Mutating a minibinder against the C-terminal domain of a TetR regulator

The binder covered a mostly helical surface of the target, a Stenotrophomonas protein with a CgmR-like C-terminal domain of the TetR transcriptional regulator family. Small and hydrophobic residues lay along this surface, among arginines, histidines and glutamines, with a short loop at one edge. All structures here were computed, and every effect on binding came from calculation rather than experiment.

Target sequence: MSRPFPLLSTTEPANVPALASALTEFDRAVQALIAQDPDAYGRFSRAYVTAIFRACLLPPEPGAGTPRGRPDPEVAQALKQWIQAQLQLHPGEGDDHRLTAARRAAHGFWLQSMACPIDGDGQPRAARLLEGLLALTRPL

Starting binder, 66 residues: MRRLFDLHQIGLDYLADLIRRSGADAEEVLSIFHSYYTFYVDGDPAVARAAFRRFLRELRRRVRRR

A model of the two together, with the target as the first chain:
């Protein structure tokens, strides 16, 4: 699996073609998770949370440059716009406060992981957070 | 900063529930949400830190309640 969002964290201005390619890869991962999920409630939000955490926890590719620091604002805005477009395809998830909290937590986790990549001590904590966020996406 | 206050009223009960269910650290959970909002809203870092401290106190209070 290609690393979702590996080329989108940079101190340089956004590269629009690379951004579009990275979002296409991320979209593919999310759609695969949706297709496997039998529970209609929260299906998109659960897939989004899962895909984000998987991307953030992948080890860097050997020799690949991983920029440290804040994500490019245009990259972060593109992800936000992609989410808004997906929510139009999944009615009700955008207005659901529990699902929104889960998605925004995952998004904030992605922002933090770009600034401070997760090390071995952080992986068990991230796994517990993922479990809690996934529980937030299921019916009560 | 107004966007942060929207999170306060609606989201803190869900974050408290997350913390109770998962055993996650309240400060860690709140910092993740805080990063989301401060990234998209330019503002005074001192104001953002003060808001974080207020939200953290309230979140911890809610985690202790049922």
């Amino acid at each position: 699996m290609s690393r979702p969002f590996p080329l989108l964290s940079t101190t340089e201005p956004a590269n629009v073609p690379a951004l579009a390619s990275a979002l296409t890869e991320f979209d593919r991962a999310v759609q695969a998770l949706i297709a496997q999920d039998p529970d209609a409630y929260g299906r998109f939000s659960r897939a989004y949370v899962t895909a984000i955490f998987r991307a953030c926890l992948l080890p860097p590719e050997p020799g690949a440059g991983t920029p440290r620091g804040r994500p490019d604002p245009e990259v972060a805005q593109a992800l936000k716009q992609w989410i808004q477009a997906q929510l139009q395809l999944h009615p009700g998830e955008g207005d659901d406060h529990r699902l929104t909290a889960a998605r925004r937590a995952a998004h904030g986790f992605w922002l933090q992981s770009m600034a401070c990549p997760i090390d071995g001590d952080g992986q068990p904590r991230a796994a517990r957070l993922l479990e809690g966020l996934l529980a937030l996406t299921r019916p009560l | 900063m107004r966007r942060l206050f929207d999170l306060h009223q609606i989201g803190l009960d869900y974050l408290a529930d997350l913390i109770r269910r998962s055993g996650a650290d309240a400060e860690e959970v709140l910092s993740i949400f805080h990063s989301y909002y401060t990234f998209y809203v330019d503002g005074d870092p001192a104001v953002a830190r003060a808001a974080f401290r207020r939200f953290l106190r309230e979140l911890r209070r809610r985690v202790r309640r049922r």

The binder's first helix rested Y14 against target H97 and R98, and L18 against target L129, G132 and L133. Its second helix made the remaining main contacts, through residues from S31 to Y40. Each design mutated the running best, initially this starting binder, and was compared with it.

The first design was Y36F+Y37R+F39N, in the second helix. Y36 had packed against target R104 and H107, Y37 had hydrogen-bonded to R104, and F39 had lain across R70, P71, P73, A76 and L111. The mutations sharply lowered predicted affinity, and no reliable pose emerged. Losing aromatic surface and placing an arginine beside target R104 were both plausible causes, but they could not be separated.

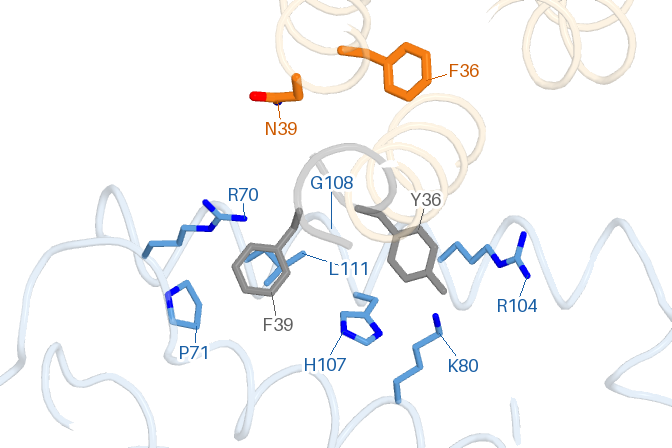
F39N and Y36F overlaid on the earlier pose near target R70, P71, R104, H107 and L111, with old side chains gray, new ones orange and target residues blue. Here and below, any dashes link polar atoms that lie close in one sampled model; the text follows the consensus of the predictions, so the two can differ.

E28R+Y40E changed two more positions in that helix. E28 had grazed target R125, while Y40 had packed against A76, K80 and H107 and hydrogen-bonded to H107 and the A76 backbone. As a result of the pair, predicted affinity decreased greatly, and the binder could not be placed with confidence. Glutamate probably could not fill the tyrosine's space, and R28 may have repelled target R125.

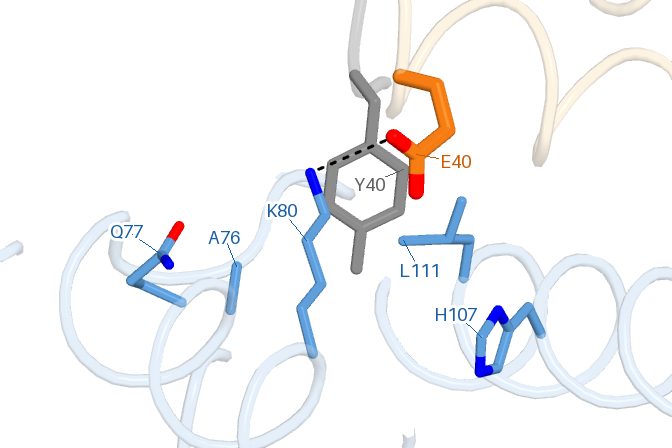
Y40E with target A76, K80 and H107.

V29P replaced a second-helix valine that only brushed target L129. For this variant, the modelled strength of binding shrank drastically, leaving no dependable pose. Proline lacks the backbone NH that a helix uses for hydrogen bonding, so distortion of the helix seemed likelier than the loss of so faint a contact.

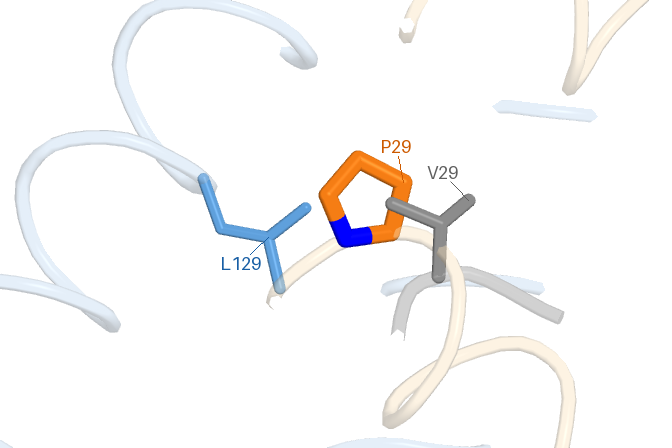
V29P overlaid on the earlier pose beside target L129.

S22Q lengthened a first-helix serine that lightly touched target R128 and G132. If it were made, binding would be expected to suffer badly. The prediction gave no settled pose, and one possible reason was too little room for glutamine against the target helix.

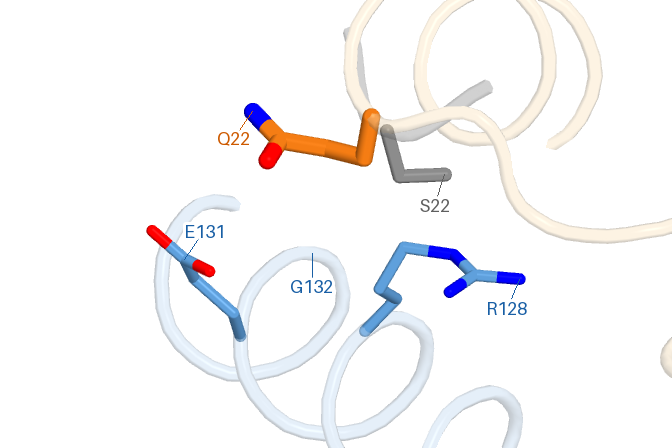
S22Q with target R128, E131 and G132.

S31Y replaced a second-helix serine that hydrogen-bonded to target Q112 through side chain and backbone. In the calculation it appeared neutral, and it was not kept. The tyrosine packed against Q112 without those bonds, and binder F39 lost a backbone hydrogen bond to target R70. The ring's packing may have offset the polar losses.

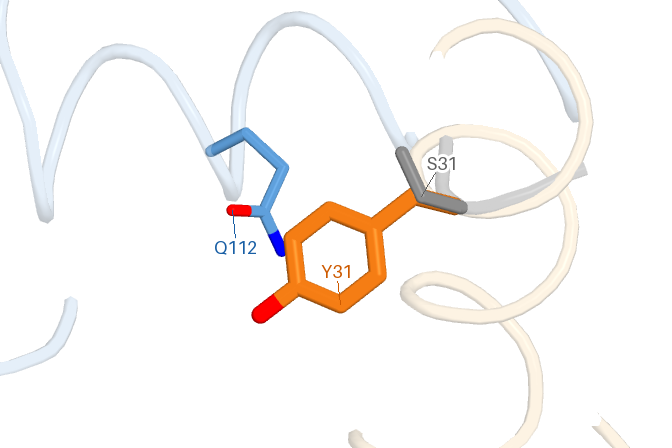
S31Y beside target Q112.

Q9R+F33V combined a first-helix position that had no steady target contact with a second-helix phenylalanine lying on target A101, R104 and A105. After these mutations, predicted affinity was higher, and the design became the running best. R9 remained uninvolved, V33 touched only A105, and the backbone bond from binder F39 to target R70 disappeared. Reduced contact did not explain a gain. A smaller residue might have let the helices sit closer, but neither mutation was tested alone.

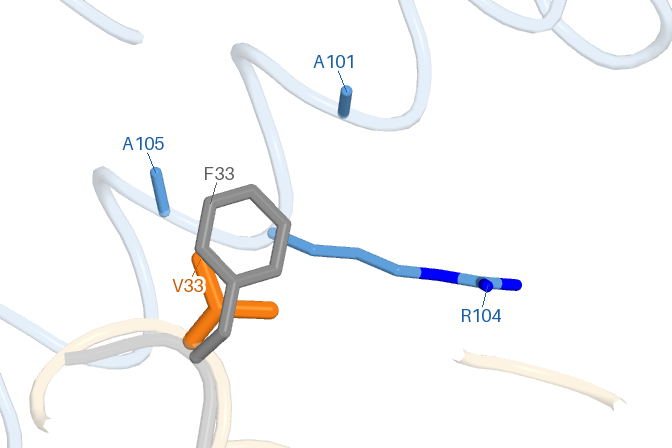
F33V with target A101, R104 and A105.

Next came S22A+S31K, at the serine skimming target R128 and the serine bonded to target Q112. Together they cut predicted affinity steeply, with no trustworthy pose. Lysine removed the hydroxyl at 31 and brought positive charge toward an arginine-rich surface, which may have mattered, though the alanine could also have contributed.

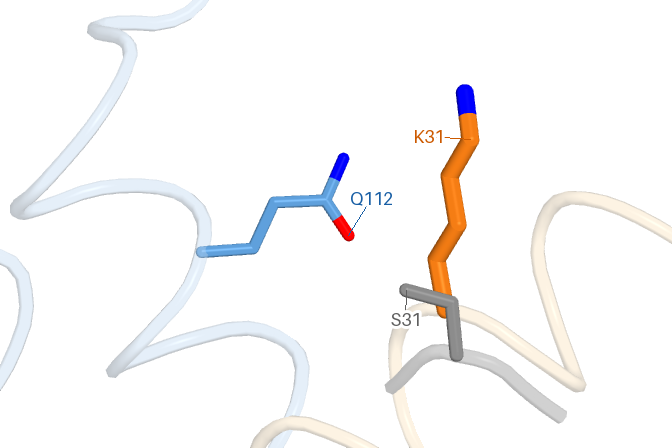
S31K beside target Q112.

V29S+S35E+Y40F altered the valine near target L129, a serine that packed against and hydrogen-bonded to Q112, and the tyrosine bonded to A76 and H107. As a result, computed affinity fell a long way and the pose became uncertain. Phenylalanine retained the ring but lacked the hydroxyl, while glutamate may have been too large at 35. No single mutation could be blamed.

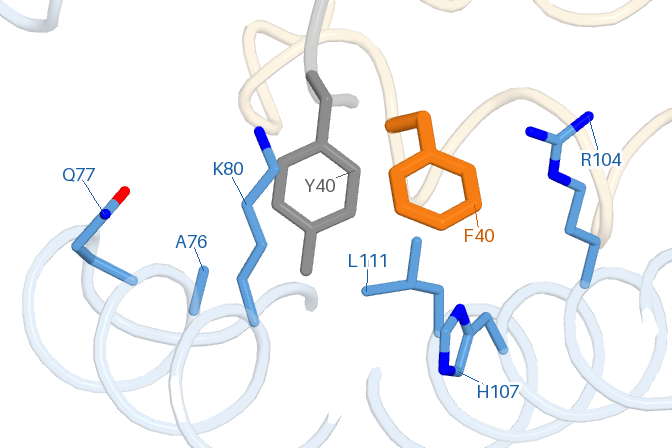
Y40F with target A76, K80 and H107.

S31Q changed the serine bonded to target Q112 on its own. For this variant, the predicted strength of binding shrank, though the pose survived. The backbone hydrogen bond remained and the side-chain bond was lost. Unlike tyrosine, glutamine gained no packing in exchange, which may explain their different outcomes.

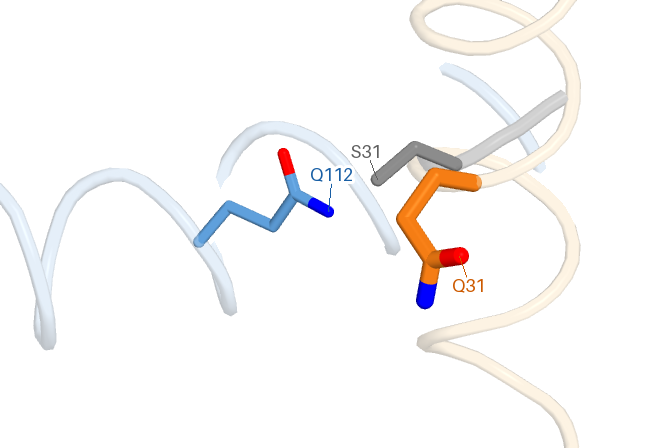
S31Q beside target Q112.

R9Q+G11V restored the original glutamine and enlarged a first-helix glycine, neither position having touched the target steadily. With both made, binding would be expected to weaken severely. No convincing pose was found, and direct contacts offered no explanation. Valine may have crowded a space that only glycine fitted, although the loss of R9 could not be ruled out.

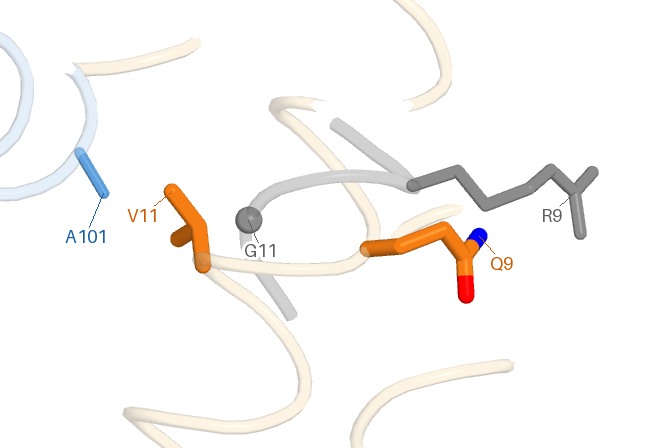
G11V and R9Q, with target A101.

F39Y added a hydroxyl to the ring resting on target R70, P71, A76 and L111. In the model it appeared to leave binding about the same, and it was not carried forward. Tyrosine still packed against R70, A76 and L111, and hydrogen-bonded to the P71 backbone instead of packing there. At this loop edge, the new bond may merely have repaid the cost of taking a hydroxyl out of water.

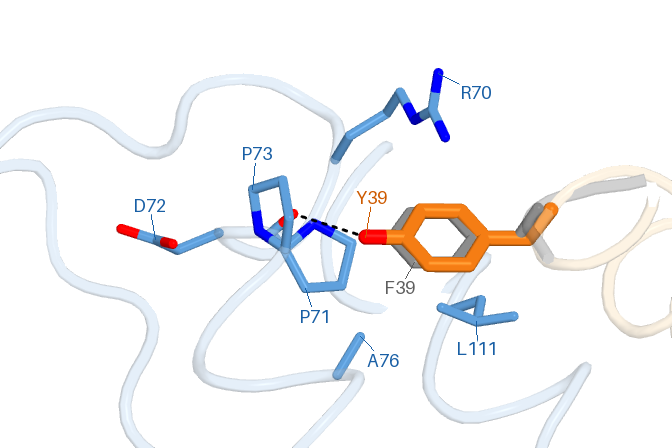
F39Y with target R70, P71, A76 and L111.

L15Y replaced a first-helix leucine that had no steady contact with the target. After this mutation, predicted affinity was much higher, and the design became the running best. The tyrosine packed against target A101 and hydrogen-bonded to its backbone, while binder E28 gained packing against target R125. The longer side chain probably reached a surface that leucine could not, where alanine's small size left the backbone accessible. V33 was already present, so any dependence on the space vacated by F33 remained unknown.

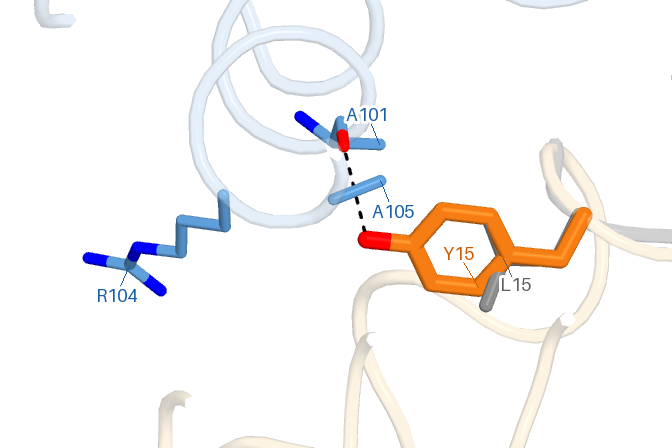
L15Y with target A101, R104 and A105.

H8L+A24V+I32L changed a first-helix histidine without steady contacts, a loop alanine grazing target R128, and a second-helix isoleucine on target A105, G108 and F109. The three raised predicted affinity and entered the running best. L8 made no steady contact, V24 packed against target L129, and L32 lay on A105, F109 and L129. Binder S35 shifted its packing from Q112 to G108, V33 left A105, and E28 no longer packed against R125, although it formed a salt bridge with it. Better hydrophobic cover of L129 was a plausible reason, but the credit belonged to the set.

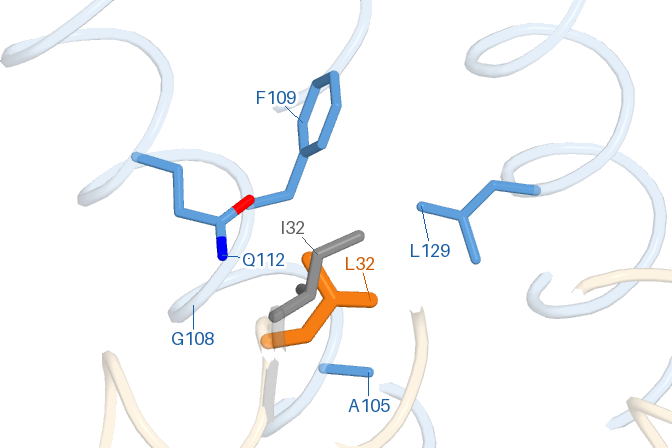
I32L with target A105, G108, F109 and L129.

L18Y+L32G+Y37H replaced the leucine on target G132, the leucine on A105, F109 and L129, and the tyrosine hydrogen-bonded to R104. As a result, predicted affinity dropped heavily, and no pose could be trusted. Glycine probably emptied a hydrophobic contact and loosened the second helix, though crowding at 18 or shorter reach at 37 could have added to the loss.

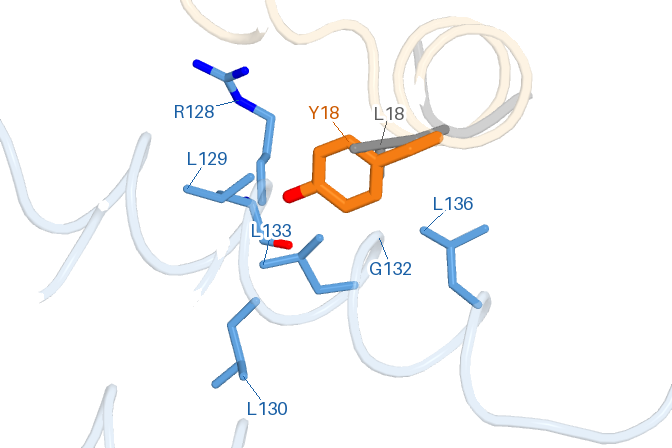
L18Y overlaid on the earlier pose near target L129, G132, L133 and L136.

S22W put a large ring in place of the serine just touching target R128 and G132. For this variant, the computed strength of binding shrank greatly. Tryptophan packed against target E131, G132 and A135, and binder L18 and Y37 gained packing on L136 and R104, respectively. However, binder E28 lost its salt bridge to R125 and S35 came away from G108. As suspected with glutamine, extra bulk may have pushed the binder out of position, despite the added contacts.

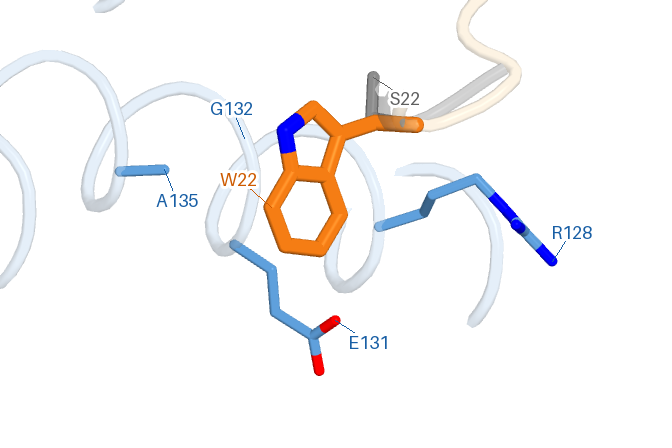
S22W with target E131, G132 and A135.

Y15R+R21D+S31T replaced the tyrosine on target A101, a first-helix arginine without steady contacts, and the serine bonded to target Q112. If these were made, binding would be expected to deteriorate sharply. The pose was unresolved. Losing the helpful tyrosine and bringing positive charge near target R104 was a likely cause, though the other mutations were not isolated.

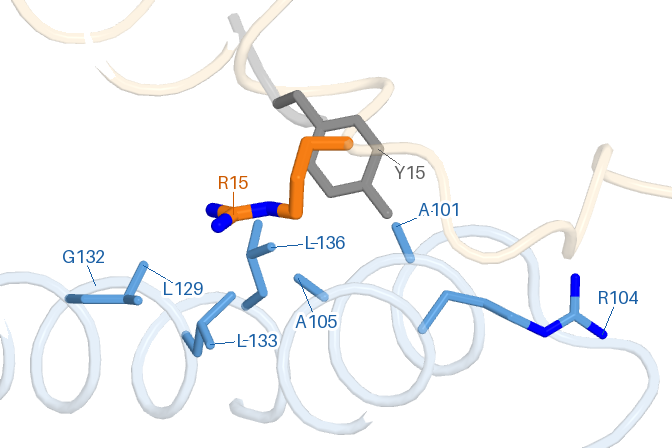
Y15R overlaid on the earlier pose near target A101, R104 and A105.

The best design overall carried H8L+Q9R+L15Y+A24V+I32L+F33V. It was predicted to bind far better than the start, with a confidently modelled interface.

Final binder: MRRLFDLLRIGLDYYADLIRRSGVDAEEVLSLVHSYYTFYVDGDPAVARAAFRRFLRELRRRVRRR

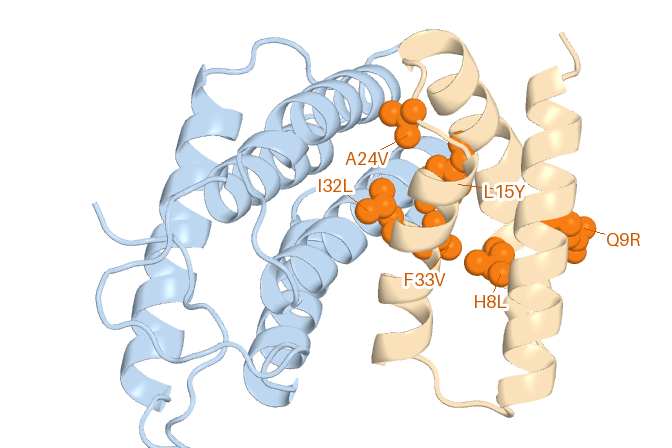
The final complex, with the target pale blue, the binder pale orange and side chains that differ from the start shown as orange spheres.

For this target, the predictions favored aromatic side chains that paired packing with hydrogen bonds. The clearest case was binder Y15 on target A101, beside Y14 on H97, R98 and A101. Binder Y36 and Y37 engaged target R104, and Y40 joined A76, K80 and H107, although these three were only changed alongside other mutations. Either phenylalanine or tyrosine suited position 39 at the target's loop. Aliphatic residues at binder 18, 24 and 32 covered the patch formed by target A105, F109, L129 and G132. Serines at 31 and 35 bonded to target Q112, with tyrosine tolerated at 31, and E28 complemented target R125.

The predictions disfavored bulk at binder 22, proline at 29 and glutamine at 31. Less certainly, since these came in combinations, they argued against enlarging G11, stripping the rings or hydroxyls from the interface tyrosines, removing the side chain at 32, and facing the target's arginines with more positive charge.